Target, a DUF1934 domain-containing protein from Bacillus: MPPRQTEQIPVTIQIKTVIQQGDDTETYRLTAFGQYQQTATAAYLRYEEVMDGDVGNVKTTIKVSETETLILRNGAVKMRMVLRPGIEVSGTYHSPHGIMETVITAQEIDHSFNGQTNEGIINLTYDLNVQGTLAGTYHLEIKFKEEQI

Starting binder, a nanobody (VHH): QVQLVESGGGSVQAGGSLRLSCAASGNIDRLMIMGWFRQGPGKEREGVASILTDDGRAYYTDSVKGRFTISQDNAKNTIYLQMNSLKPEDTAMYFCAGGEDFWGPLLSPSNYEYWGRGTQVTVSS

The predicted pose of the binder on its target:
């Protein structure tokens, strides 16, 4: 039986990122436009963002599946982040300043989508270590809804 | 790192059939999309068919719809292209391709980072 597949939905996206490092907390907000798609095995959120400081544009794909969440960033930076709750996953971060080794440990991953309203939310909590040092604990709240006419 | 190796090319008379295979090895769990491209003599490389590795959903260029079928094995390390009702204009070098993400048109070469060396298909009239 072929899996049921939902067409891509144009969405507006509001992302709140809270970064905690020791006693320091930084909060960033982003509004973007993108596409949401749900398949039999995963949900996909895709959007393009402009990075601070003239770094350039980055295309971001968030794939939420039953056992893991994948974040791909490609453009001015390049990163492949695999989020598995309670599991350390190694990776790399490519930036204009060089390539750094990363270790990501996810604490919490939540995803919901209301098909009646075409609205959804993705919540991610993970620790990021860079070159063996904790860079911070990241809390992402990603709200999206079908683009209004 | 992903390596792609095509096989199954050859010569056939118009109206005949061929089945191409592409074996993927290496970090194949990274592939979100795989596909077949072709390049005829003096022509640009064009997309033929693509498949989303998660659920097996397939996409085709118009000139092959109803004649060609892309599929994957259960382990998702091999894709196939069944080519039926072949025409002389299908003559080309056929390339297997794989990508770690996809944006925009699924038959666009920009979605694919990994490429095989190709296998020749020749269809005589």
């Amino acid at each position: 039986m072929p899996p049921r597949q939902t067409e891509q939905i144009p969405v507006t996206i509001q992302i709140k990122t809270v970064i905690q490092q020791g006693d320091d907390t930084e909060t960033y907000r982003l509004t973007a436009f993108g596409q949401y798609q749900q398949t039999a095995t995963a949900a996909y959120l895709r959007y393009e963002e402009v990075m601070d400081g003239d770094v350039g544009n980055v295309k971001t794909t968030i794939k939420v599946s039953e056992t893991e969440t994948l974040i791909l960033r490609n453009g001015a930076v390049k990163m492949r982040m695999v989020l598995r709750p309670g599991i350390e996953v190694s990776g790399t971060y490519h930036s204009p300043h060089g390539i750094m080794e990363t270790v990501i440990t996810a604490q919490e991953i939540d995803h919901s989508f209301n098909g009646q309203t075409n609205e959804g939310i993705i919540n991610l909590t993970y620790d990021l270590n860079v070159q063996g040092t904790l860079a911070g604990t990241y809390h992402l709240e990603i709200k999206f809804k079908e683009e209004q006419i | 790192q992903v390596q792609l190796v095509e096989s199954g090319g050859g010569s056939v008379q118009a109206g005949g059939s061929l089945r191409l295979s592409c074996a993927a090895s290496g970090n194949i769990d990274r592939l979100m999309i795989m596909g077949w491209f072709r390049q005829g003599p003096g022509k640009e490389r064009e997309g033929v068919a693509s498949i989303l590795t998660d659920d097996g959903r397939a996409y085709y260029t118009d000139s092959v719809k109803g004649r060609f079928t892309i599929s994957q094995d259960n382990a998702k390390n091999t894709i196939y292209l069944q080519m039926n009702s072949l025409k002389p204009e299908d003559t080309a070098m056929y390339f297997c391709a794989g990508g770690e993400d996809f944006w925009g048109p699924l038959l666009s070469p920009s979605n694919y980072e990994y490429w095989g060396r190709g296998t020749q298909v020749t269809v005589s009239s």

Residues are numbered sequentially along each chain, not by an antibody scheme. None of these nanobodies has been made or assayed, so every structure and outcome is computed.

The site lies mainly on the target's strands and is rich in basic side chains. From the binder's CDR3, D101 forms a salt bridge with target R46, hydrogen-bonds to target T61 and rests against target T61 and L72. Binder F102 lies on target R46, with a backbone hydrogen bond between them. Binder W103 covers target R46, Y47, K59 and T60 and also hydrogen-bonds to T61. In CDR2, D54 pairs with target K63 and R57 leans on target Q5. In CDR1, R30 sits against target R80. This design is the first incumbent, and each mutant is built from and compared with the incumbent of the moment.

D101P, in CDR3, is predicted to be severely damaging. The aspartate engages target R46, T61 and L72, whereas the proline mutant cannot be placed reliably on the target. Proline removes the carboxylate and restricts the loop backbone, and either effect could be responsible.

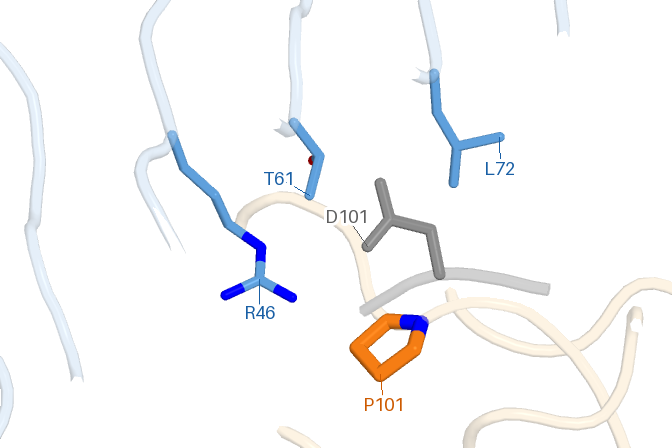
D101P laid onto the earlier pose, with the old side chain gray, the new one orange, and target R46, T61 and L72 blue. In every panel, a dashed line is a polar contact in that particular model; the text counts only contacts that most of the models share.

With D54E in CDR2 and D101M and W103R in CDR3, predicted affinity is far lower. The original residues supply the salt bridges to target K63 and R46 and the hydrogen bonds to target T61, and no dependable complex emerges without them. An arginine beside target R46 and K59 may be repelled, but its effect cannot be separated from the other changes.

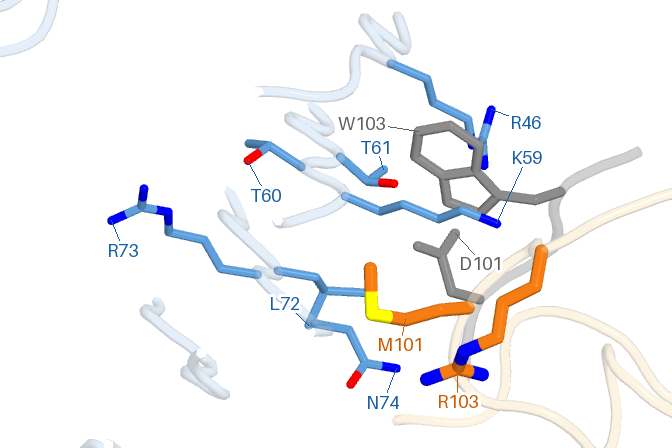
W103R and D101M laid onto the earlier pose, with target R46, K59, T60, T61 and L72.

The combination of Y59L in CDR2 with E100D and F102Y in CDR3 is predicted to be very damaging. Binder Y59 only grazes target Q5, as E100 does target L72, while F102 lies on target R46. The mutant's placement is uncertain, so there are no new contacts to explain the loss.

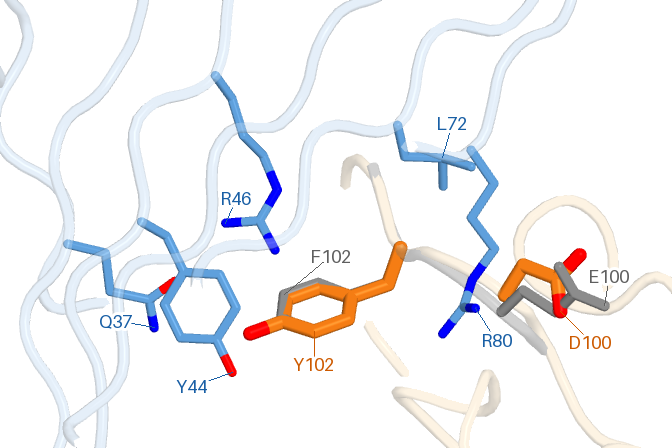
F102Y and E100D, with target Q37, Y44, R46, L72 and R80.

D54G, alone in CDR2, leaves predicted affinity much lower. Glycine has no side chain to pair with target K63, and the binder no longer finds a convincing position. This suggests that the salt bridge anchors CDR2, although extra loop flexibility could also contribute.

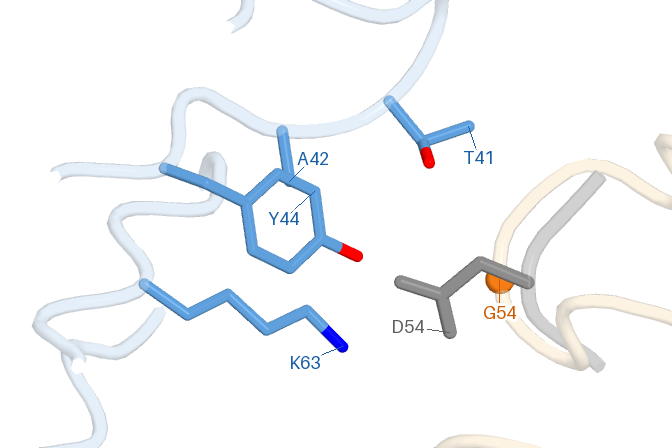
D54G, with target T41, A42, Y44 and K63.

R30H in CDR1 and R57Q in CDR2 are together predicted to be advantageous. Binder R30 holds a positive charge close to target R80, and histidine, mostly uncharged at neutral pH, keeps the packing there. Binder Q57 gives up the arginine's contact with target Q5 and just brushes target T6. Relief of charge repulsion is a plausible reason, though neither change is isolated. Both are carried forward in the new incumbent.

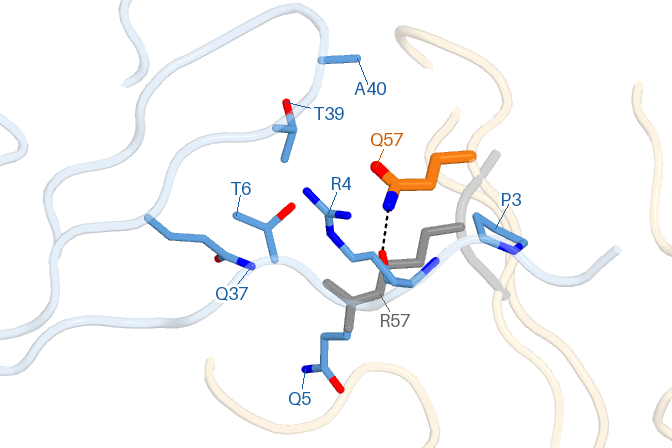
R57Q, with target P3, R4, Q5, T6, Q37, T39 and A40.

For D55N in CDR2 with G104H and L106A in CDR3, predicted affinity is far lower. Binder N55 loses the aspartate's packing against target T41, and A106 loses a faint contact with target Q5. Binder H104 gains a backbone hydrogen bond to target K59, where glycine only skims target Q8. The whole binder shifts, so that E100 pairs with target R80 and D101 packs against target R46 instead of L72. Meanwhile H30 leaves target R80 and D54 loses its bridge to target K63. The new contacts apparently do not make up for the old ones.

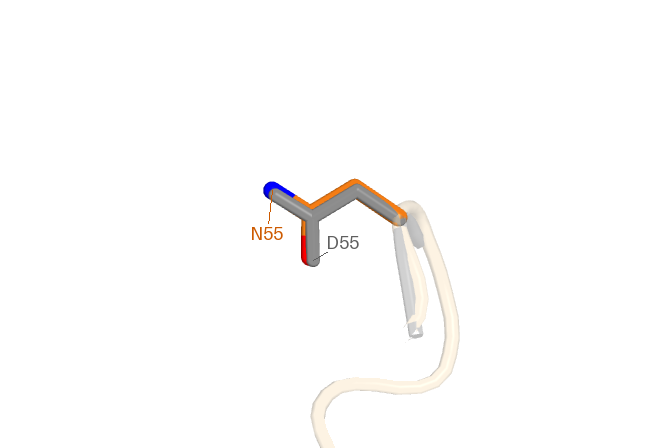
D55N, with the old binder laid onto the new pose and no target residue near enough to draw.

D54W is predicted to be highly damaging. In the incumbent, this CDR2 aspartate hydrogen-bonds to target T41 as well as pairing with target K63. Tryptophan gives no trustworthy pose. Since both a very large residue and glycine fare badly, the missing carboxylate is a likelier common cause than size.

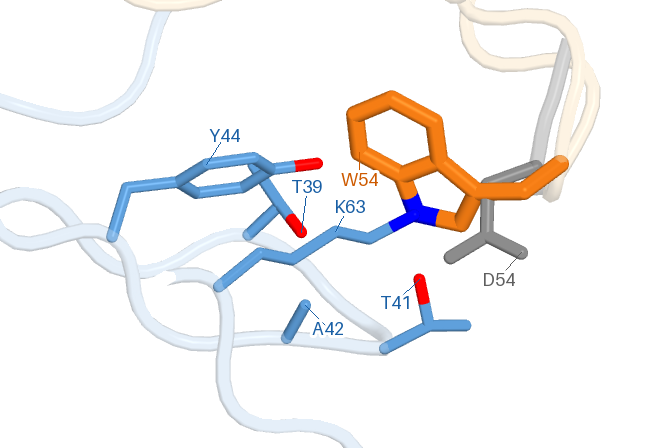
D54W laid onto the earlier pose, with target T39, T41, A42, Y44 and K63.

A mutant carrying L52F and D55G in CDR2 and L106R in CDR3 has much lower predicted affinity. Binder F52 rests on target T6, where leucine only grazes target T39. Position 55 loses target T41, and position 106 its slight touch on target Q5. The binder moves, taking H30 from target R80 to target E68 and L70. Once more D54 loses its bridge to target K63 and D101 comes off target L72, which suggests that those contacts matter.

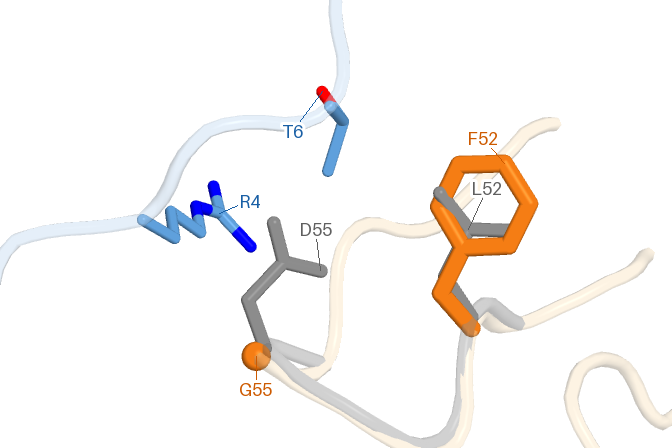
D55G and L52F, with the old binder laid onto the new pose beside target R4 and T6.

With I28V in CDR1, Y59G in CDR2 and F102W in CDR3, predicted affinity is higher. Position 28 makes no lasting contact either way, and G59 gives up the tyrosine's packing against target Q5. Binder W102 keeps the phenylalanine's contacts with target Y44 and R46, including the backbone hydrogen bond, and extends to target Q37. The broader ring is the likeliest contributor, but it does not arrive alone. Binder D101 also loses its salt bridge with target R46, so that pairing appears dispensable. All three changes enter the incumbent.

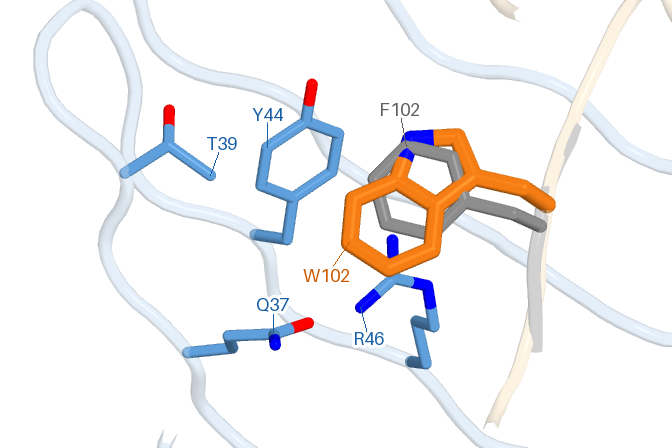
F102W, with target Q37, T39, Y44 and R46.

D55E in CDR2 with D101N in CDR3 is predicted to be strongly damaging. Binder D55 lies against target A40 and T41 and hydrogen-bonds to the A40 backbone, while the longer glutamate bonds to target T39 and T41 instead. Binder N101 retains the hydrogen bond to target T61 and the contact with target L72, but no longer packs against T61. These small differences hardly explain so large a loss. Removing a negative charge from this basic surface may be costly even without a direct salt bridge.

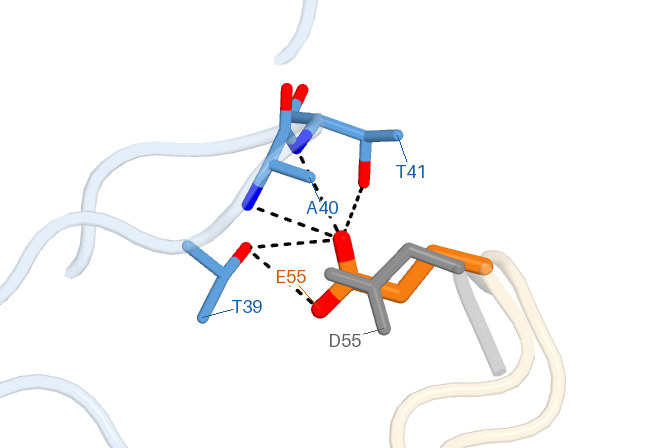
D55E, with target T39, A40 and T41.

H30M, D54I and D101K, one change in each CDR, give far lower predicted affinity. The incumbent uses these positions to reach target R80, target T41 and K63, and target T61 and L72, respectively. The mutant has no reliable binding mode. Losing both carboxylates and adding a lysine probably suits this positively charged site poorly.

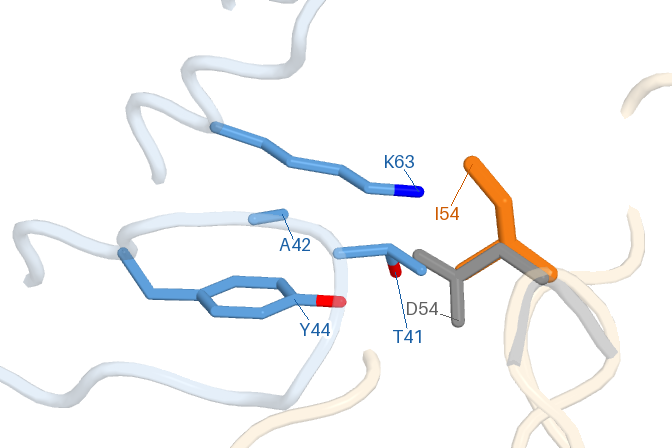
D54I laid onto the earlier pose, with target T41, A42, Y44 and K63.

Q57R and W102F, which restore starting residues in CDR2 and CDR3, are predicted to be very damaging. Binder Q57 now rests on target Q5, whereas arginine only brushes target T6 and Q37. Phenylalanine holds on to target R46 but loses target Q37 and Y44. Elsewhere, binder M32 comes off target K63 and D55 off target T41. The bridge from D101 to target R46 returns without rescuing the mutant. This fits a preference for tryptophan at 102, though the arginine may share the blame.

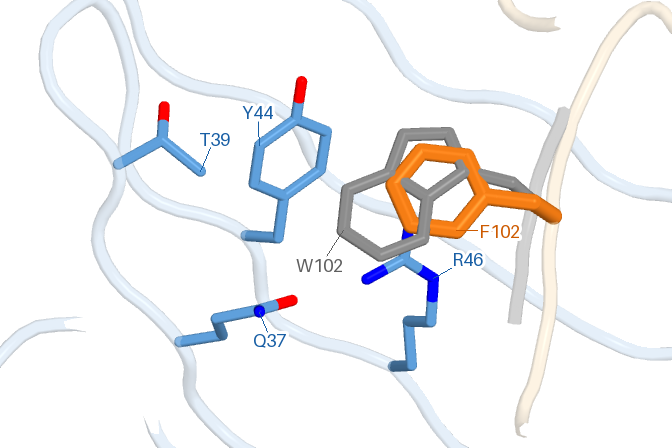
W102F, with target Q37, T39, Y44 and R46.

P109E, in CDR3, is predicted to be tolerated, with essentially no change. Neither residue makes a consistent contact with the target, so added negative charge seems to bring nothing at this position. The incumbent keeps its proline.

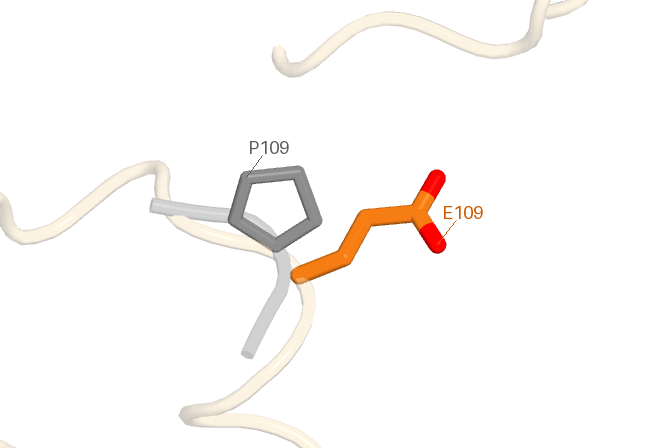
P109E, with no target residue near enough to draw.

When H30W, D55H and W102L are made together across the three CDRs, predicted affinity is much lower. In the incumbent, H30 meets target R80, D55 holds the target loop at A40 and T41, and W102 spans target Q37, Y44 and R46. The mutant cannot be positioned with confidence. Leucine probably covers less of that patch than tryptophan, but any of the changes could contribute.

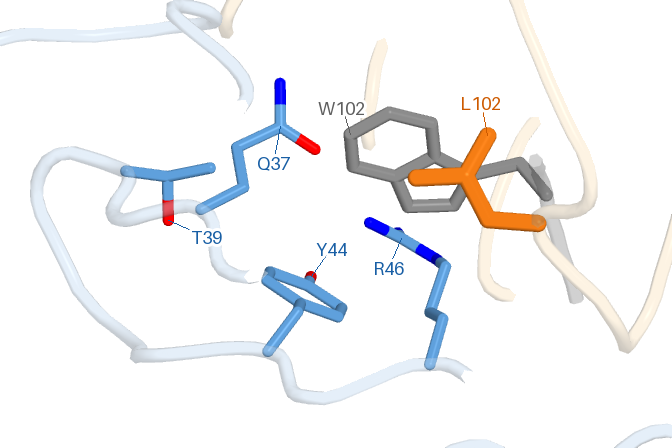
W102L laid onto the earlier pose, with target Q37, T39, Y44 and R46.

M32L, in CDR1, is predicted to be advantageous. Methionine lies against target Y44 and K63, while leucine settles against target L70. As the only change, it earns the credit, presumably because a compact, branched hydrophobic side chain fits well against another leucine. This mutant becomes the incumbent.

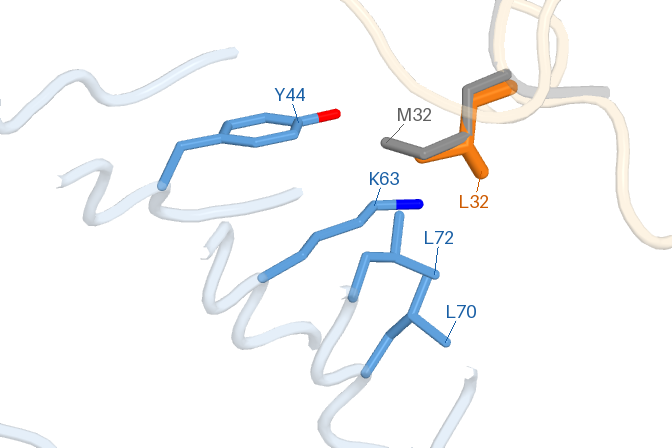
M32L, with target Y44, K63, L70 and L72.

For D101S in CDR3, predicted affinity is far lower. The aspartate hydrogen-bonds to target T61 and fits against T61 and L72, and with serine no credible complex is found. Serine is polar too, but it is shorter and uncharged. Taken with the other substitutions here, this suggests that the position needs both the shape and the charge of aspartate.

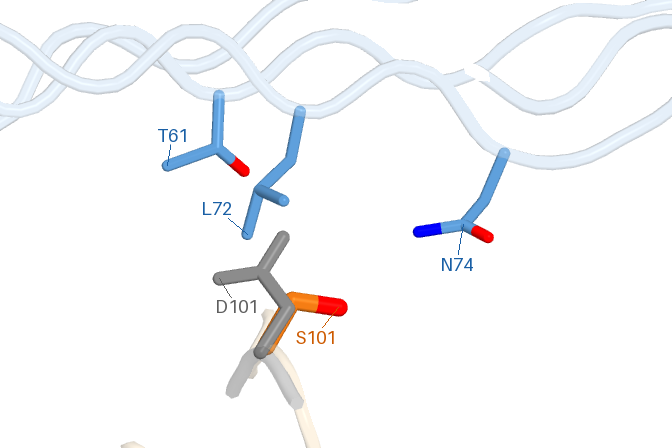
D101S, with target T61, L72 and N74.

D54Y in CDR2 is predicted to be severely damaging. The aspartate bonds to target T41 and K63, while the tyrosine mutant has no well-defined placement. A neutral hydroxyl at the end of a ring is apparently no substitute for a short acidic side chain.

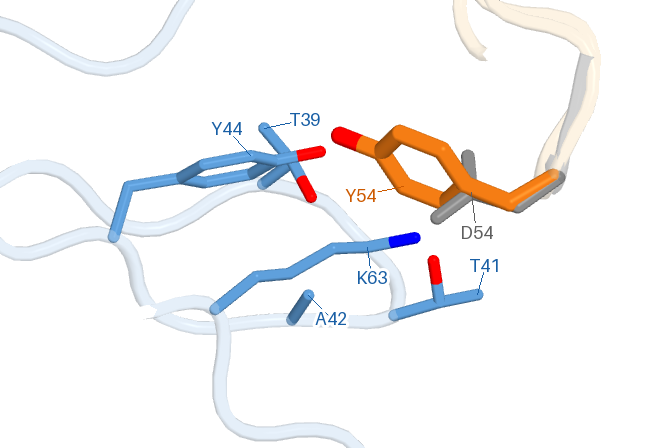
D54Y laid onto the earlier pose, with target T39, T41, A42, Y44 and K63.

L32M in CDR1 with G104L in CDR3 leaves predicted affinity much lower. Binder L32 contacts target L70 and G104 lightly touches target Q8, but the mutant's pose is too uncertain to read. Earlier incumbents hold a defined pose with methionine at 32, so suspicion falls on G104L for the loss of placement. The loop may need glycine's small size or backbone freedom.

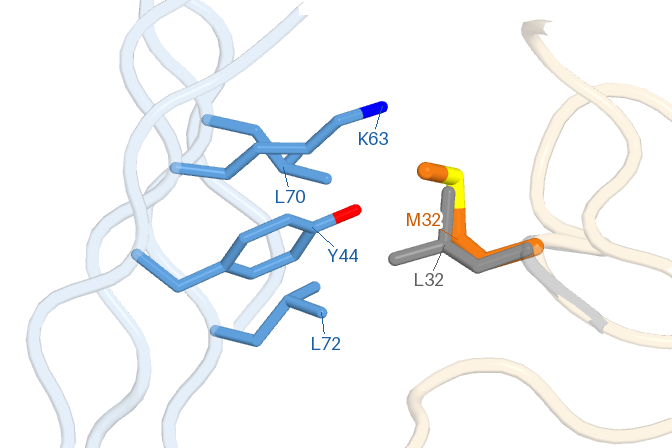
L32M laid onto the earlier pose, with target Y44, K63, L70 and L72.

The best design overall carries I28V, R30H, M32L, R57Q, Y59G and F102W, and its predicted affinity is far higher than that of the starting nanobody.

Final binder: QVQLVESGGGSVQAGGSLRLSCAASGNVDHLLIMGWFRQGPGKEREGVASILTDDGQAGYTDSVKGRFTISQDNAKNTIYLQMNSLKPEDTAMYFCAGGEDWWGPLLSPSNYEYWGRGTQVTVSS

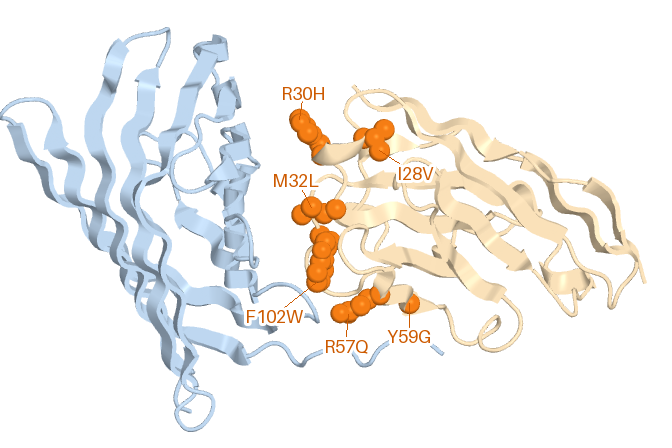
The whole final complex, with the target pale blue, the binder pale orange and the side chains that differ from the start as orange spheres.

The predictions favor a binder that meets this basic surface with two aspartates and two broad aromatic rings. Binder D54 pairs with target K63 and hydrogen-bonds to target T41, while D101 bonds to target T61 and lies against target L72. Every mutant that replaces either is predicted to be very damaging, including single changes at both positions. Binder W102 spreads over target Q37, T39, Y44 and R46, and W103 covers target R46, Y47 and K59 and bonds to T61. The case for these tryptophans rests on their contacts and on mutants with several changes.

Around that core, the predictions favor leucine at binder position 32, against target L70. With less certainty, they favor histidine at 30 beside target R80, neutral glutamine at 57 near the target's N-terminus, aspartate at 55 against target T41, and glycine at 104. Binder E100 adds a salt bridge to target K78 in the final model. The predictions argue against placing positive charges near the target's arginines and lysines, shrinking the ring at 102, and accepting new contacts that pull D54 away from target K63 and D101 away from target L72.